The target was the bacterial protein Endonuclease I.

Target sequence: MTNIKAFVSEYFDENKNKTDKEAYYKGVNKNNASELSALLASTHKTKLTYKPSLYVYPVVDKQPSNKITSVYSGIEYTLEELLQMDADVDMQRQKEIDKFISENPQRLIGDEELAFIEANLPYNCEHVVPQSWFNKEEPMRGDLHHLFACESGCNSYRSNHKYFDFKDYKEIIRDKCGKLEKQLFEPEKNRGVVARAVLYYLLRYTGTIKQYSTDDIKMLVNWHKAQKASLYELHRNQKIFELQGNRNPVIDFPEIAEKLTFAV

Starting minibinder: MVKIEVKTKDGKELIFQIWVIEVKGKKPFPLIIIKKDGKAYGILFRVVEFFVRFLRYIQKSLDEESAKEFEEVIKKFEKL

All structures and all changes in binding described here were predicted by computation, and none was confirmed by measurement.

## Mutant 1

Changing R to F at position 46 was predicted to weaken binding greatly. In the starting design, this binder loop arginine formed a salt bridge with target D90, hydrogen bonded to the backbone of L83, and lay against A87, M91 and Q94. The mutant could not be placed reliably on the target. Phenylalanine offers neither charge nor side-chain hydrogen bonds, which probably left a polar site unsatisfied. The starting design remained the incumbent.

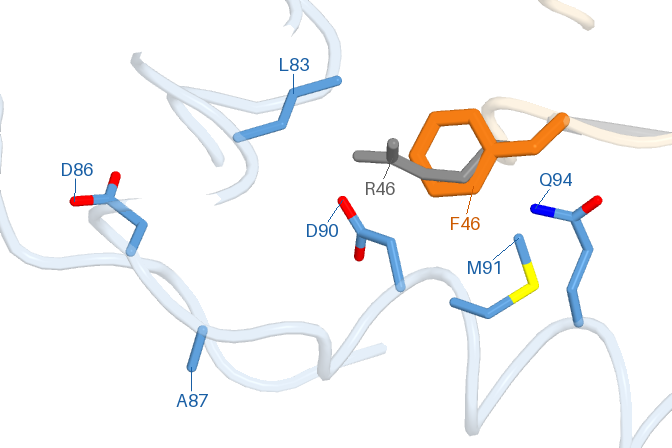
R to F at position 46 near target L83, D90 and Q94, with the old side chain in gray, the new one in orange and target residues in blue. Throughout, dashed lines are the polar contacts of just the one model drawn; the description keeps to bonds found in a majority of the models.

## Mutant 2

V to M at position 20 left predicted binding about the same. Both residues, in the binder's second strand, made a backbone hydrogen bond with target F7 and packed against F7 and V8. Methionine lost the contact with target I4, while small gains appeared elsewhere. The position seemed to tolerate either hydrophobic side chain, and valine stayed.

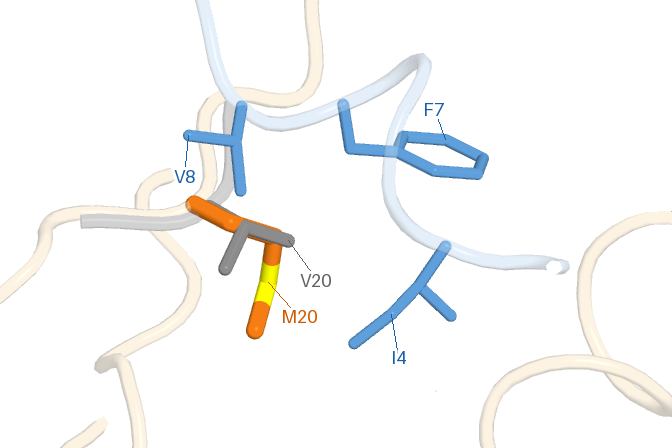
V to M at position 20, with target I4, F7 and V8.

## Mutant 3

The model indicated that V to L at position 73 left the interface about as strong as before. Both side chains reached from the binder's second helix to target F7. The extra carbon found no new partner, and the change was not kept.

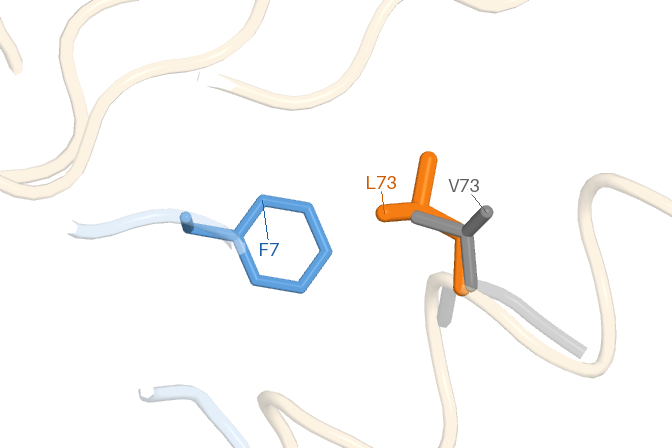
V to L at position 73, with target F7.

## Mutant 4

With K to D at position 24, binding was expected to improve. This binder loop residue only grazed target E80, before and after, so direct contacts did not explain the gain. Elsewhere, binder W19 picked up target S9 and K239, and binder V23 reached target L79, although binder M1 lost a backbone hydrogen bond to target A6. The loop may have settled differently. This mutant became the incumbent.

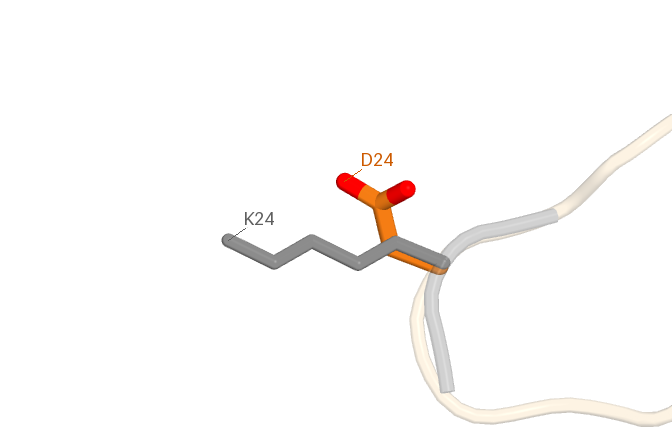
K to D at position 24, with no target residue near enough to draw.

## Mutant 5

F to M at position 29 weakened predicted binding. The phenylalanine, in the binder's third strand, had packed against target L83, which methionine hardly reached. Binder W19 also lost target S9, V59 and K239. In this setting, the flexible side chain apparently filled the space less well than the ring. The incumbent stood.

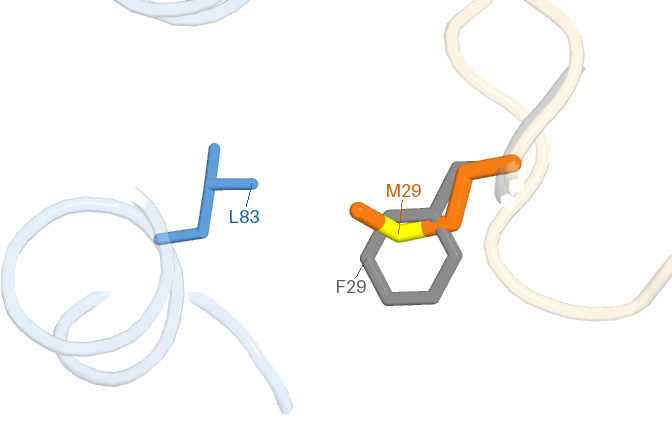
F to M at position 29, with target L83.

## Mutant 6

In the model, A to D at position 40 weakened the interface. The alanine, in the binder's fourth strand, had only brushed the target. Aspartate made a salt bridge with target K51, hydrogen bonded to Y55 and the T49 backbone, and touched L48. However, binder V23, R46 and R53 lost their packing against target L79, L83 and D98, respectively. The new polar contacts may not have repaid those losses and the cost of stripping water from a charge. Alanine was retained.

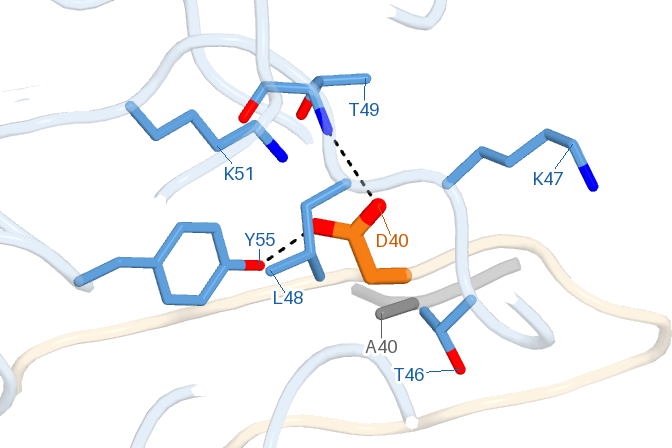
A to D at position 40, with target L48, T49, K51 and Y55.

## Mutant 7

When R to M at position 46 was introduced, binding was predicted to weaken. Methionine packed against target D90 and M91, and its backbone still hydrogen bonded to Q94, but the salt bridge to D90 and the hydrogen bond to L83 were gone. Together with the phenylalanine mutant, this suggested that the pose depended on arginine's charged tip, which hydrophobic bulk could not replace. Arginine stayed.

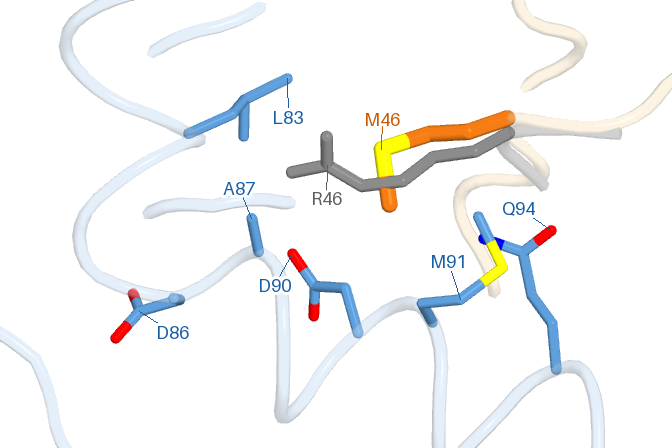
R to M at position 46, with target L83, D90, M91 and Q94.

## Mutant 8

Four changes came together: W to Y at position 19, F to M at position 29, I to Q at position 43 and K to P at position 76. The combination strengthened predicted binding.

Binder Y19 kept target V59 and L243, gave up S9 and K239, and added a hydrogen bond to E242. Binder Q43, in the fourth strand, still packed against target I97, reached A119 and hydrogen bonded to the I117 backbone. In the second helix, binder P76 touched target T2, N3, I4 and F7, where lysine had touched only N3. Binder M29 again made little contact with target L83.

No single change could be credited. Since M29 had been unfavorable alone, the others may have outweighed it or altered its surroundings. All four were carried forward in the new incumbent.

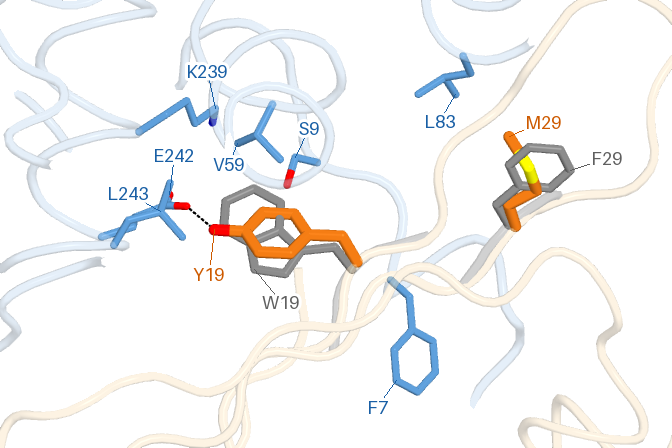
W to Y at position 19 and F to M at position 29, with target V59, L83, E242 and L243.

## Mutant 9

According to the model, V to I at position 47 left the interface essentially as strong. Both residues packed against target M91 from the loop before the binder's first helix. The mutant added a hydrogen bond from its backbone to target Q94 without evident benefit, and valine remained.

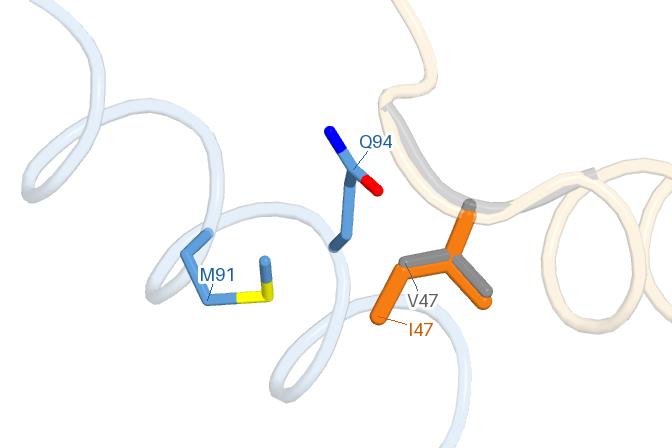
V to I at position 47, with target M91 and Q94.

## Mutant 10

With P to L at position 30, binding was expected to improve. Neither residue made lasting contact with the target, so the effect was probably indirect. Proline lacks a backbone NH and fits poorly in many strands, and leucine may have regularized the binder's third strand. Nearby, binder D24 and the E22 backbone gained hydrogen bonds to target N66, and binder M29 reached target L79. Some packing against target I4, L79 and L83 by other residues was lost. The mutant took over as incumbent.

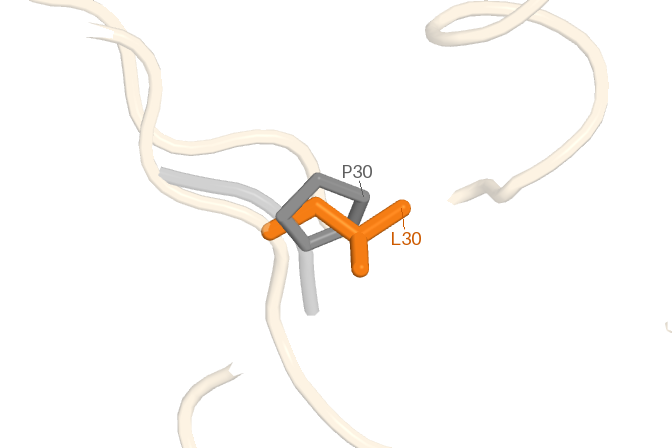
P to L at position 30, with no target residue close enough to show.

## Mutant 11

K to Y at position 39 greatly strengthened predicted binding. The lysine, in the binder's fourth strand, had skimmed target T46, and tyrosine did little more, skimming T46 and K47. These contacts did not account for so large a gain. Removing a positive charge near target K47 may have helped, as may tyrosine's preference for strands. Elsewhere, binder M29 gained target E80 and binder L44 gained target L83, while binder V20 lost its backbone hydrogen bond to target F7. This became the incumbent.

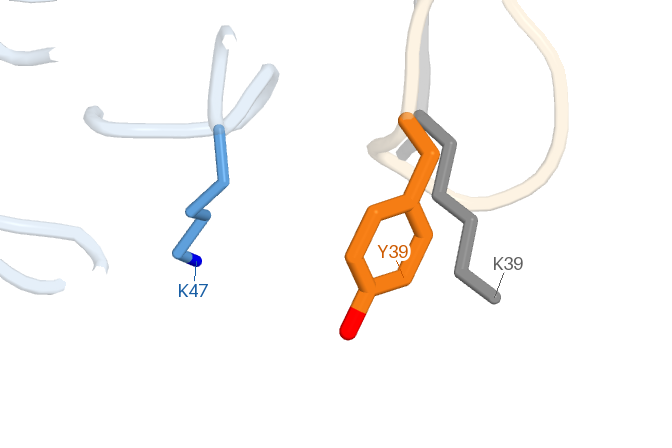
K to Y at position 39, with target K47.

## Mutant 12

The model indicated that L to Y at position 44 severely weakened the interface. Leucine had packed against target L83 from the binder's fourth strand. Tyrosine instead lay against target L54 and D90, hydrogen bonding to the latter, and binder M29 exchanged target E80 for P58. The large, rigid ring may have pushed the binder into a poorer fit. Leucine was kept.

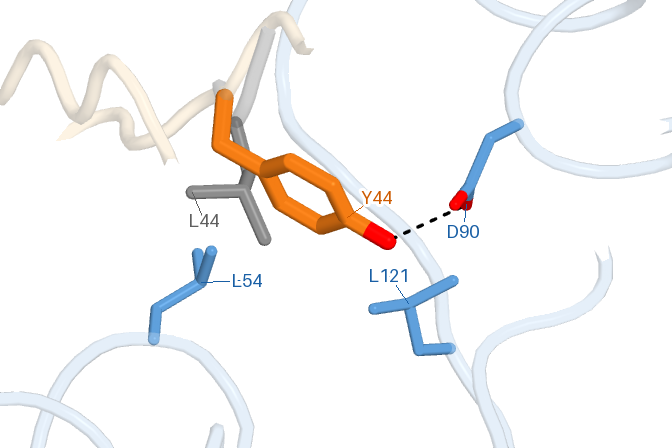
L to Y at position 44, with target L54, D90 and L121 and the old binder laid onto the new pose.

## Mutant 13

This mutant combined I to R at position 21, Q to A at position 43, E to I at position 72 and P to A at position 76. Binding was predicted to weaken sharply, and no dependable pose emerged. In the incumbent, binder I21 packed against target P58 and binder P76 against target T2. Binder Q43 by then only grazed target L54, and binder E72 had no steady partner. A long, charged side chain at the hydrophobic P58 contact was a plausible cause, but the changes were not separated. None was adopted.

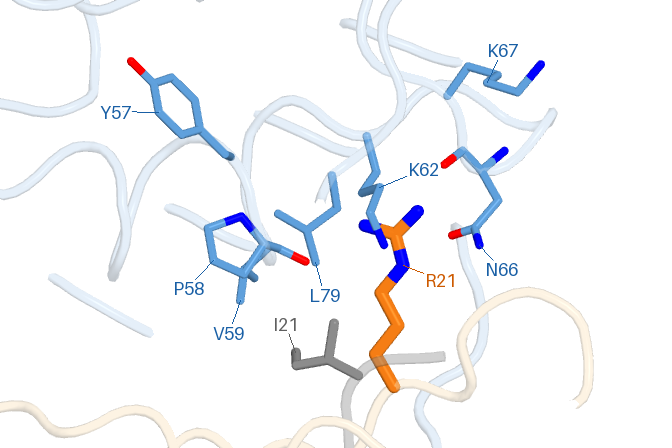
I to R at position 21, laid onto the earlier design's pose, with target P58, V59, K62 and L79.

## Mutant 14

F to Q at position 77 greatly weakened predicted binding. The phenylalanine, in the binder's second helix, had packed against target I4 and F7, whereas glutamine held no stable contact. Binder M1, V2 and V73 also lost their hold on target F7. The ring therefore seemed to organize a hydrophobic cluster that a polar side chain could not sustain. The incumbent was unchanged.

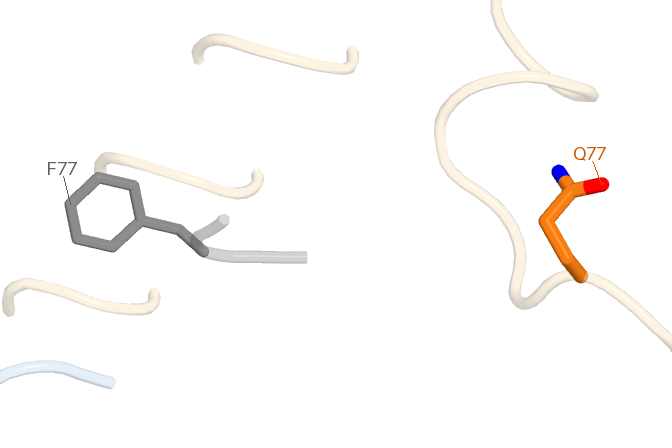
Q in place of F at position 77, with the old binder laid onto the new pose and no target residue near enough to draw.

## Mutant 15

In the model, L to M at position 44 left the interface about as strong. Methionine traded leucine's contact with target L83 for one with P58. Set beside the tyrosine result, this suggested room for an aliphatic side chain but not for a bulky polar ring. Leucine stayed.

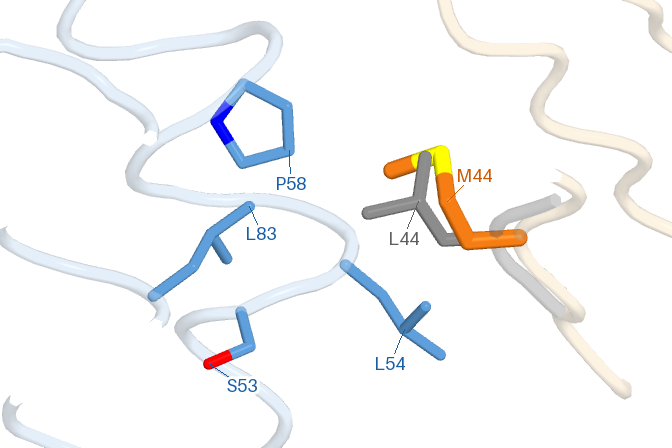
L to M at position 44, with target S53, L54, P58 and L83.

## What the predictions favored

The best design was mutant 11, which had a confidently modelled interface and was predicted to bind far better than the start. It carried Y19, D24, M29, L30, Y39, Q43 and P76.

Final sequence: MVKIEVKTKDGKELIFQIYVIEVDGKKPMLLIIIKKDGYAYGQLFRVVEFFVRFLRYIQKSLDEESAKEFEEVIKPFEKL

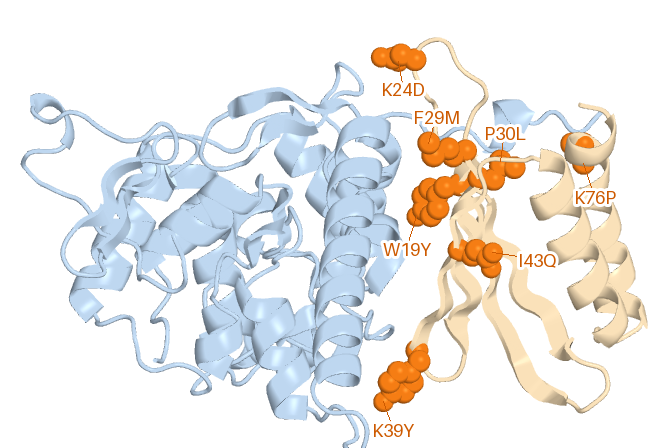
The final complex, with the target in pale blue, the binder in pale orange and the side chains that differ from the start as orange spheres.

The predictions favored a hydrophobic cluster around target I4 and F7, built from binder V2, I18, V20, V73, L80 and especially F77. They also favored nonpolar side chains at binder positions 21, 29 and 44, facing target P58, L79 and L83. Polar contacts bordered this packing: binder Y19 with target E242, D24 with target N66, K26 with target E80, and K35 with the target backbone at E242 and L243. Binder D24, L30 and Y39 each improved predicted binding despite little direct contact when introduced.

The changes to avoid were a polar residue at binder position 77, tyrosine at 44, aspartate at 40 and possibly arginine at 21. Hydrophobic replacements for binder R46 were also disfavored early on, although neither R46 nor the binder's first helix featured in the final interface, so that preference may have belonged to the earlier pose.